# Antibody variants against a Pedobacter helix-turn-helix

The target, a helix-turn-helix protein or domain from Pedobacter: MQKKNNQIGKTVSANIRKVREKKNFTQDYLAAKLAISQNAYSKIELGYSKITINRLIEIAIILEVEVRTLLNQGGSK

The starting antibody Fv, with a heavy chain (HC) and a light chain (LC): VH: EVQLVQSGAEVKKPGESLKISCKGSGYTFTKGFIGWVRQMPGKGLEWMGVINPLFSRTRYSPSFQGQVTISADKSISTAYLQWSSLKASDTAMYYCARQEVLNKGGEVDNLMDVWGKGTTVTVSS VL: QSVLTQPPSASGTPGQRVTISCSGSSSNIGKYLIYWYQQLPGTAPKLFIYRNNKRYSGVPDRFSGSKSGTSASLAISGLRSEDEADYYCAAFDSSESITVFGTGTKVTVL

Backbone model:
Amino acid sequence: MQKKNNQIGKTVSANIRKVREKKNFTQDYLAAKLAISQNAYSKIELGYSKITINRLIEIAIILEVEVRTLLNQGGSK
Amino acid sequence: EVQLVQSGAEVKKPGESLKISCKGSGYTFTKGFIGWVRQMPGKGLEWMGVINPLFSRTRYSPSFQGQVTISADKSISTAYLQWSSLKASDTAMYYCARQEVLNKGGEVDNLMDVWGKGTTVTVSS
Amino acid sequence: QSVLTQPPSASGTPGQRVTISCSGSSSNIGKYLIYWYQQLPGTAPKLFIYRNNKRYSGVPDRFSGSKSGTSASLAISGLRSEDEADYYCAAFDSSESITVFGTGTKVTVL
């Protein structure tokens, strides 16, 4: 059975993971800064959780990037 | 130079509300977390929870979830611990501490380096 | 509920070496850095050891920490009367994504 994917949400989740890894931040660090469990954070990066606008802004702040970097397809900025 | 100044001792009756404070100085308040620690008379340290004042996000120990509220007002560099209805079992010393969350070469460093002197809360009839 | 287990007490005479164990699990000590806090009677805790084995500023070099597997140890060499205090280990725990303290050890100088 093929579920209809949220392509925008999957793109954002993948960009978050890519930027975090590029900056050498761990998932534990992001989770701690957001005051959520590491499991809850992992679900954000896997695309299993919806990302609110506030959470996206908070993640961008922690990662030290602009929000648009997390929105861009193929995010190299 | 870095200090956490806690509000004074409290003597309360069961059922009353209470809000105690922890004011930070000598550092950028939103760069560190504030953790709260309970110590019941003659007992050990119990981590209650933490707030990231930058985002006003809190995390509670399961034992304290729903029992207290942790909050902060970053405009005055102050964190709070509050009860809506005190119980006699809330009689304890309450410490605040700056909890640093750092990424050190792929390891999360999570330490309480600066502590307040504590606020004694006595709840008795 | 995840807790770090310490012996309730430890004692020694001046000049002796005292060690305090801290026993945890793979979700805390086995995965994360450990910290040690000293609490003198009637005072707030103070950070003594961080990152398993580093002494915080002002801590005498007779204090040392170590970690192996899911256990950690605080050692006090050359025990002195001013070392009489309660000692707590602490670590992050992934099962609830919280900080946990050890049960505490009262060190008595005989």

The site on the target includes helical residues D28, Y29, A32, K33, L34, Q38, R55, E58, I61 and I62, and loop residues N24, F25, T26, A35, I36 and S37. Numbering runs sequentially along each chain, without an antibody numbering scheme.

All structures and binding effects described here are computed, and none has been measured. Each variant is compared with the parent, meaning the best design up to that point.

## The CDR-L3 contact and the heavy-chain aromatics

Is S to R at LC position 97 likely to harm binding?

Prediction: Yes, it is likely very harmful, and the parent stays. In CDR-L3, LC S97 rests against target S37 and hydrogen-bonds to the backbone of target Q38. The arginine variant cannot be placed reliably on the target. A long, charged side chain may not fit where serine sits so close to the backbone.

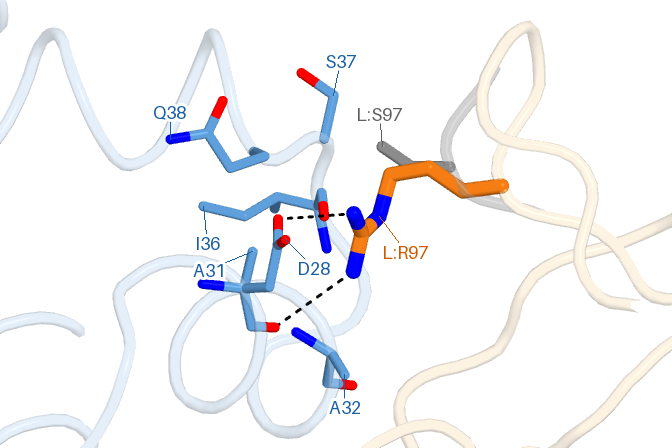
S to R at LC position 97 near target S37 and Q38, with the old side chain gray, the new one orange and target residues blue. Throughout, dashed lines are the polar contacts of just the one model drawn; the text follows the consensus of the predictions, so the two can differ.

Are F to G at HC position 33 and F to H at HC position 55 expected to increase affinity?

Prediction: No; a large decrease is expected, and neither swap is kept. HC F33 in CDR-H1 lies against target A32 and K33, while HC F55 in CDR-H2 covers target E58, I61 and I62. The variant has no dependable pose. Glycine removes one ring and histidine makes the other more polar, so either could cost hydrophobic contact.

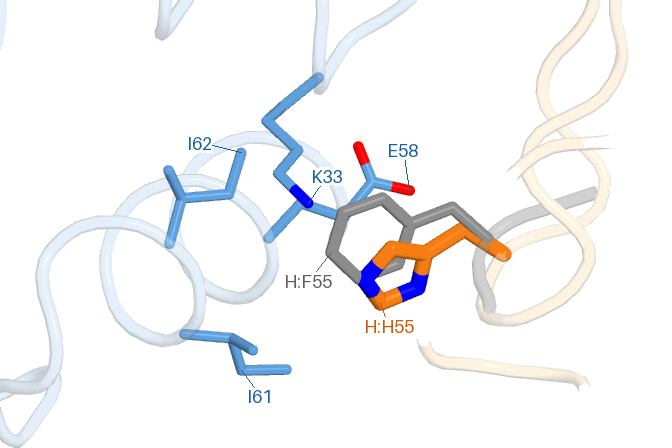
F to H at HC position 55, laid onto the parent's pose, with target K33, E58, I61 and I62.

Do F to D at HC position 55 and N to Y at HC position 103 weaken the modelled interaction?

Prediction: Yes, they weaken it greatly, and both are dropped. In the parent, HC N103 in CDR-H3 hydrogen-bonds to the target N24 backbone and touches target F25 and Y29. The variant's placement is uncertain. Aspartate would bring a negative charge toward target E58 and its neighboring isoleucines, and tyrosine may be too bulky to replace asparagine, but their effects cannot be separated.

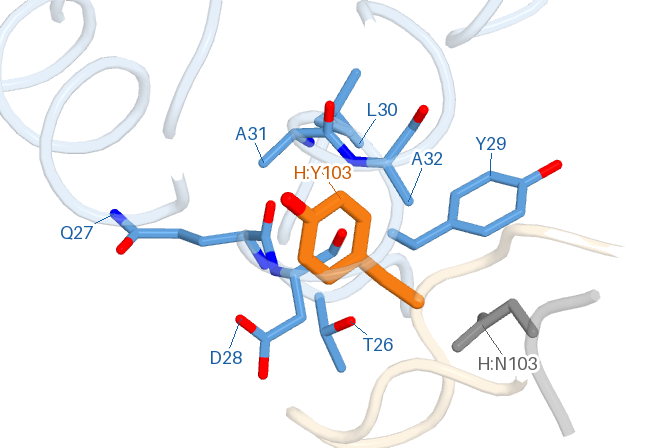
N to Y at HC position 103, laid onto the parent's pose, with target residues T26 through A32.

Is F to Y at HC position 33 likely to be harmful to binding?

Prediction: Yes, likely severely so, and the parent stands. The swap adds only a hydroxyl to the ring that meets target A32 and K33, yet no trustworthy pose emerges. This suggests little tolerance for extra length or polarity there.

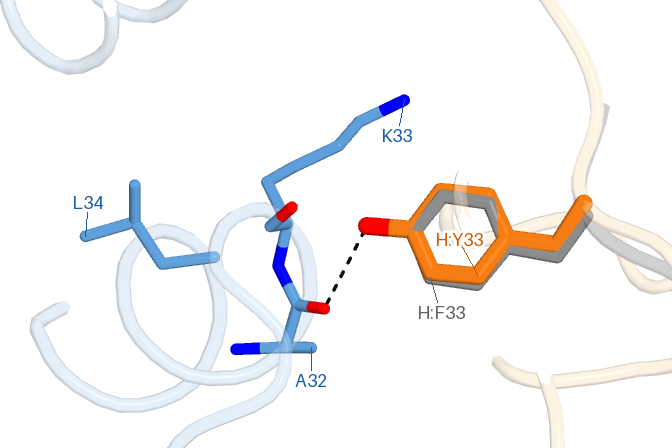
F to Y at HC position 33, with target A32, K33 and L34.

## Around target D28, Y29 and K33

Are V to T at HC position 101 and Y to S at LC position 32 expected to raise affinity?

Prediction: No; a decrease is expected, and the pair is discarded. In CDR-H3, HC T101 touches target Y29 as valine does. In CDR-L1, LC Y32 leans on target D28 and hydrogen-bonds to it, whereas serine makes no lasting contact. HC V108 also loses target Y29. The missing ring is a plausible cause, though the more polar threonine may contribute.

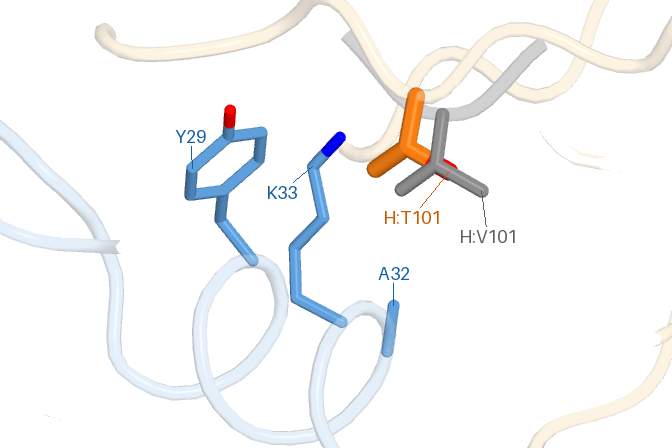
V to T at HC position 101, with target Y29, A32 and K33.

Do L to K at HC position 102, K to I at HC position 104 and Y to F at LC position 32 weaken the predicted interaction?

Prediction: No, it tightens, and this variant becomes the parent. LC F32 keeps the ring against target D28 without the hydrogen bond. In CDR-H3, HC position 102 still only grazes target Y29, and HC position 104 has no persistent contact before or after. Elsewhere, HC V101 reaches target K33, and LC K31 forms a salt bridge with target D28. The tyrosine hydroxyl appears dispensable in this combination, but no single swap can take the credit.

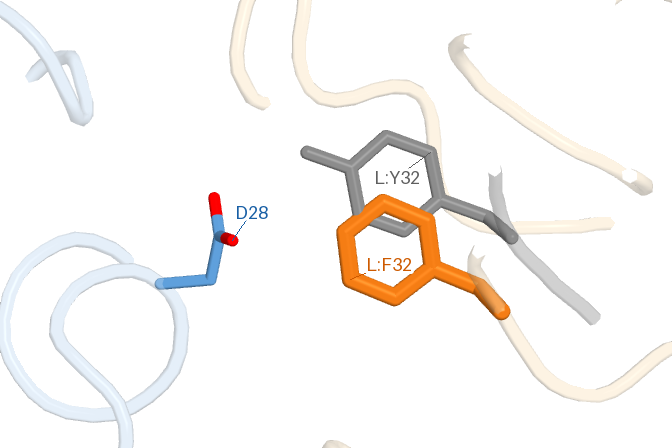
Y to F at LC position 32, with target D28.

On this parent, is F to Y at HC position 33 likely to harm binding?

Prediction: Yes, likely harmful, so phenylalanine stays. Tyrosine keeps the contact with target K33 and adds a hydrogen bond to its backbone, but gives up target A32. HC V101 picks up that alanine, while HC R57 loses target L34. The new bond may come at the cost of neighboring packing.

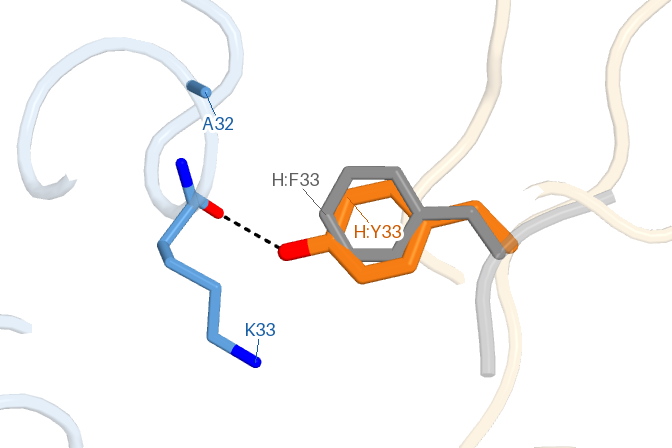
F to Y at HC position 33, with target A32 and K33.

## CDR-L3 and the target loop

Is S to A at LC position 97 expected to increase affinity?

Prediction: No; affinity is expected to fall, and serine is retained. Alanine still touches target S37 but has no hydroxyl to bond with the target Q38 backbone. HC R59 also loses its contact with target S37. Together with the arginine result, this suggests that the position needs both small size and a hydrogen-bonding group.

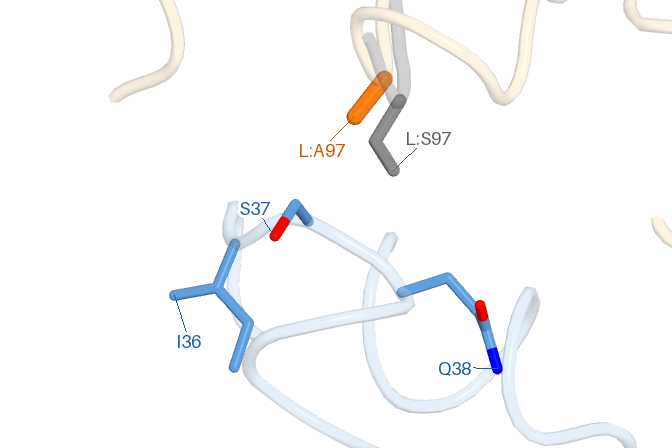
S to A at LC position 97, with target I36, S37 and Q38.

Does F to H at LC position 92 weaken the computed interaction?

Prediction: No, it is essentially unaffected, and the parent is unchanged. LC F92 in CDR-L3 only brushes target D28 and A32, and histidine brushes just the alanine. HC R59 gains contact with target I36, to no evident benefit. Such a peripheral position seems to accept either ring.

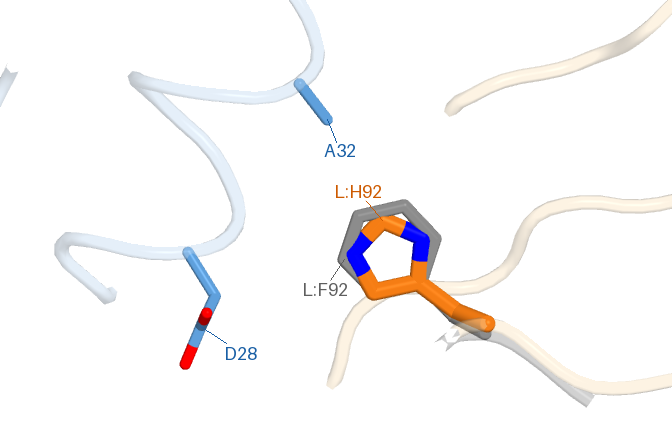
F to H at LC position 92, with target D28 and A32.

## The heavy chain around target A32

Are N to F at HC position 52 and V to T at HC position 101 likely to be harmful?

Prediction: Yes, likely very harmful to binding, and neither carries forward. HC N52 in CDR-H2 hydrogen-bonds to the target K33 backbone, while phenylalanine can only lie against that residue. HC T101 retains valine's contacts with target Y29 and K33, and HC F33 loses target A32. The lost backbone bond is the more visible explanation, although threonine cannot be cleared.

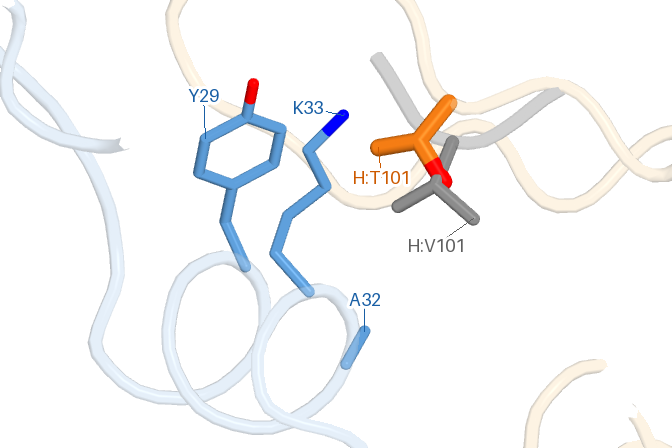
V to T at HC position 101, with target Y29, A32 and K33.

Is V to F at HC position 108 expected to increase affinity?

Prediction: Yes, an increase is expected, and the variant becomes the parent. In CDR-H3, valine touches target D28 and Y29, and phenylalanine extends that contact to target A32. HC N103 gains a hydrogen bond to the target T26 backbone, the HC V101 backbone bonds to target K33, and HC R59 reaches target I36. The broader ring probably fills space over the small alanine and helps seat the loop.

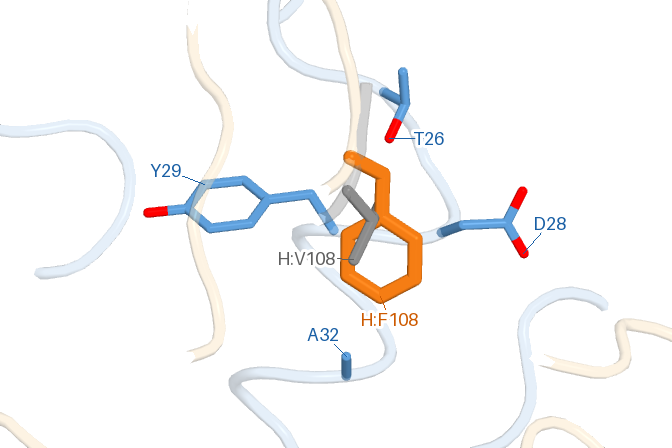
V to F at HC position 108, with target T26, D28, Y29 and A32.

Do F to L at HC position 33 and F to H at LC position 92 weaken the modelled interaction?

Prediction: No, the interaction tightens, and both swaps enter the parent. HC L33 only skims target A32 and K33, where the ring makes fuller contact. LC position 92 remains marginal to target D28. HC V101 gains target A32 but loses its backbone bond to target K33, and the salt bridge from LC K31 to target D28 disappears.

These contacts do not readily explain the gain. Histidine alone is neutral in an earlier parent, which hints at leucine, but leucine is never tested alone.

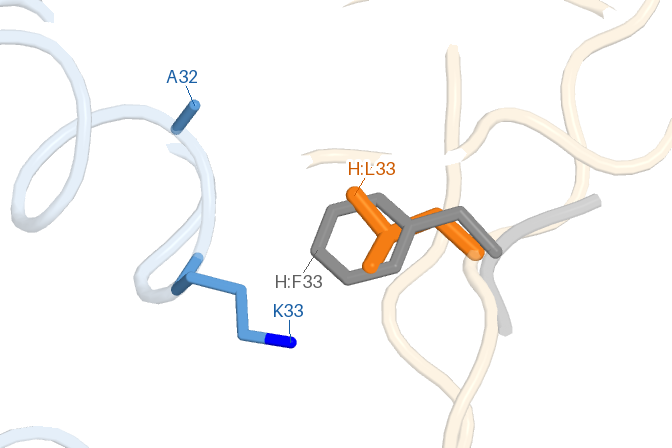
F to L at HC position 33, with target A32 and K33.

Are R to P at HC position 59 and F to I at HC position 108 likely to harm binding?

Prediction: Yes, likely by a wide margin, and both are rejected. HC R59 in CDR-H2 stretches along target A35, I36 and S37, while proline reaches only A35. HC I108 keeps target D28 and Y29 but loses A32.

CDR-H2 contacts also rearrange. HC F55 trades target I61 for L34, and HC R57 exchanges its packing against target L34 and E58 for an A35 contact and a bond to the L34 backbone. Both swaps reduce coverage, so either may be responsible.

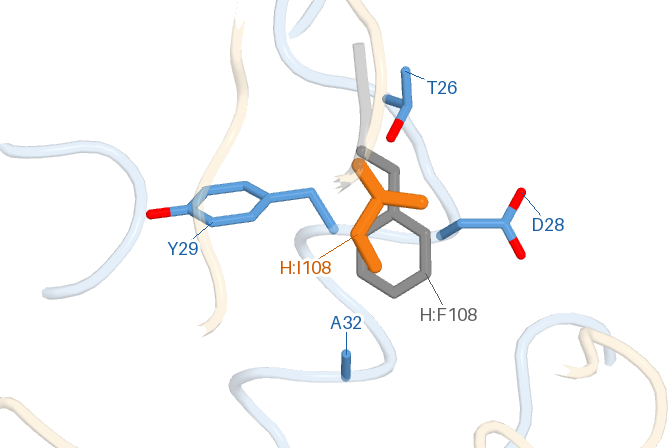
F to I at HC position 108, with target T26, D28, Y29 and A32.

Is L to Y at HC position 33 expected to improve affinity?

Prediction: No; a decrease is expected, and leucine stays. Tyrosine replaces leucine's light touch with closer contact and a backbone hydrogen bond to target K33, and LC K31 regains its salt bridge to target D28. However, HC R57 again loses target L34. Tyrosine fares worse here in every parent tested, suggesting that its bond does not repay the disturbance nearby.

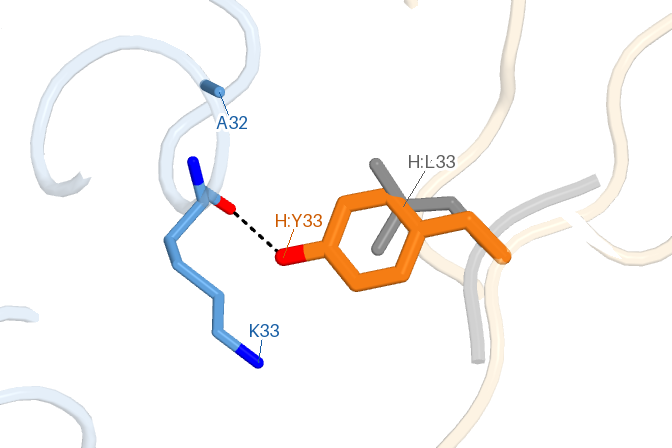
L to Y at HC position 33, with target A32 and K33.

## CDR-H2 and its neighbors

Does F to Y at HC position 55 weaken the predicted interaction?

Prediction: Yes, it weakens it, and the swap is dropped. Tyrosine keeps target E58 and hydrogen-bonds to its backbone, but leaves target I61 and I62. HC R57 also stops nestling against target L34 and E58. The isoleucines seem to favor a wholly nonpolar ring, consistent with the earlier histidine and aspartate variants.

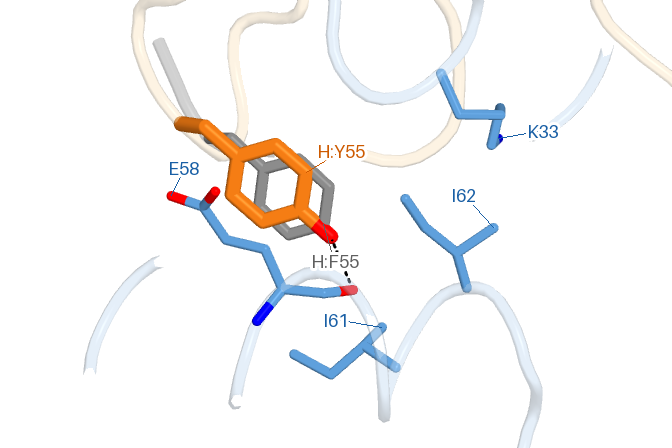
F to Y at HC position 55, with target K33, E58, I61 and I62.

Are R to Y at HC position 57, T to A at HC position 58 and V to K at HC position 101 likely to be harmful?

Prediction: Yes, likely harmful to binding, so the parent holds. HC Y57 preserves contact with target L34 and E58 and removes a positive charge near target R55, but the salt bridge to E58 becomes a hydrogen bond. HC position 58 stays marginal to target A35.

HC K101 keeps target Y29 and A32 but loses K33, which HC L33 now touches more fully. HC N103 loses a hydrogen bond to target T26. Losing the salt bridge or placing lysine near target K33 could each explain the decline.

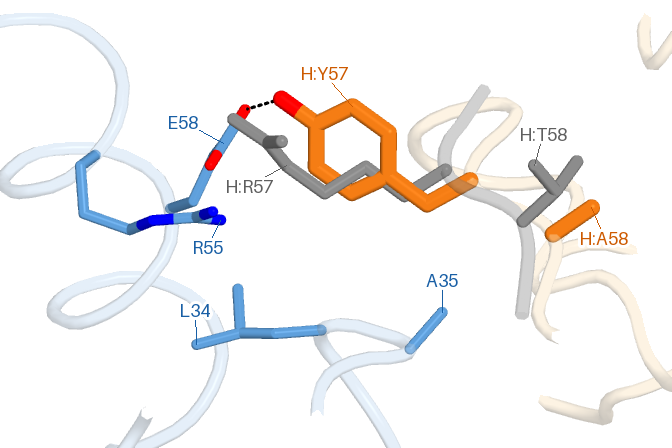
R to Y at HC position 57 and T to A at HC position 58, with target L34, A35, R55 and E58.

Are R to S at HC position 59, G to E at HC position 105 and H to N at LC position 92 expected to increase affinity?

Prediction: No; a decrease is expected, and none is kept. HC S59 retains target A35 but loses I36 and S37. HC position 105 in CDR-H3 and LC position 92 still only graze target N24 and D28, respectively.

New hydrogen bonds join LC K31 to target Q38 and LC S94 to target N39. Meanwhile, LC S97 loses its hold on target S37 and Q38, and HC R57 loses target L34. Shortening the arginine may unsettle this edge of the site, though that swap is not isolated.

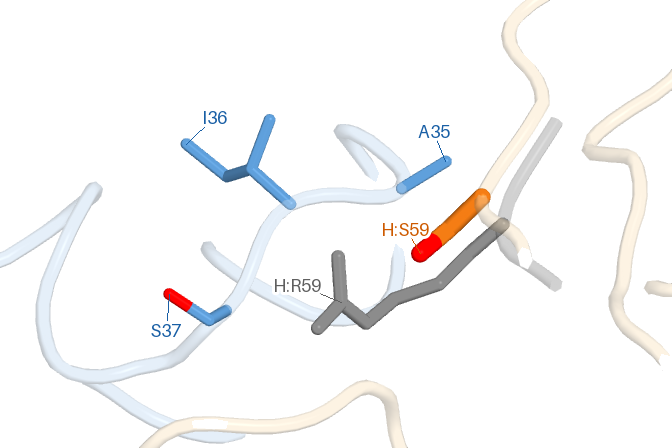
R to S at HC position 59, with target A35, I36 and S37.

## What the target favors

The best design overall is the parent formed by F to L at HC position 33 and F to H at LC position 92. It also carries L to K at HC position 102, K to I at HC position 104, V to F at HC position 108 and Y to F at LC position 32. It is predicted to bind far better than the start, with a confidently modelled interface.

Its sequence: VH: EVQLVQSGAEVKKPGESLKISCKGSGYTFTKGLIGWVRQMPGKGLEWMGVINPLFSRTRYSPSFQGQVTISADKSISTAYLQWSSLKASDTAMYYCARQEVKNIGGEFDNLMDVWGKGTTVTVSS VL: QSVLTQPPSASGTPGQRVTISCSGSSSNIGKFLIYWYQQLPGTAPKLFIYRNNKRYSGVPDRFSGSKSGTSASLAISGLRSEDEADYYCAAHDSSESITVFGTGTKVTVL

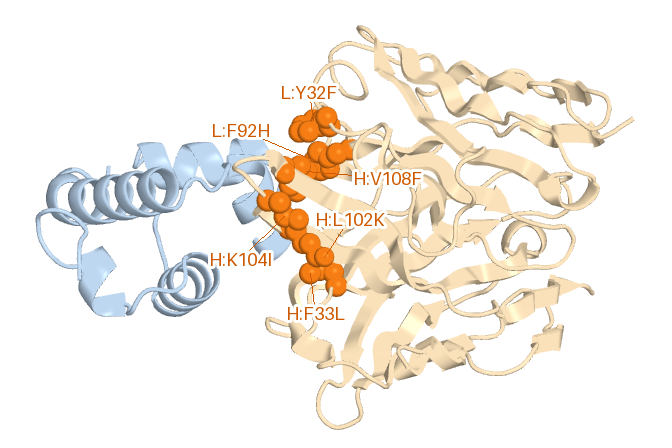
The whole final complex, with the target pale blue, the binder pale orange and side chains that differ from the start as orange spheres.

The predictions favor nonpolar rings at HC F108, over target D28, Y29 and A32, and at HC F55, against target E58, I61 and I62. They also favor a small hydrogen-bonding side chain at LC S97, beside the target Q38 backbone. Single swaps support each of these preferences.

Combined swaps give less certain support to the rest. HC N52 and HC N103 supply compact amides that bond to the target backbone. HC R57 pairs with target E58, and HC R59 has the length to span target A35 to S37. Nonpolar side chains appear to suit HC V101, HC L33 and LC F32.

The predictions argue against tyrosine at HC positions 33 and 55, arginine or alanine at LC position 97, and probably short side chains at HC position 59. On this target, they generally disfavor a new hydrogen bond that comes at the expense of existing hydrophobic packing.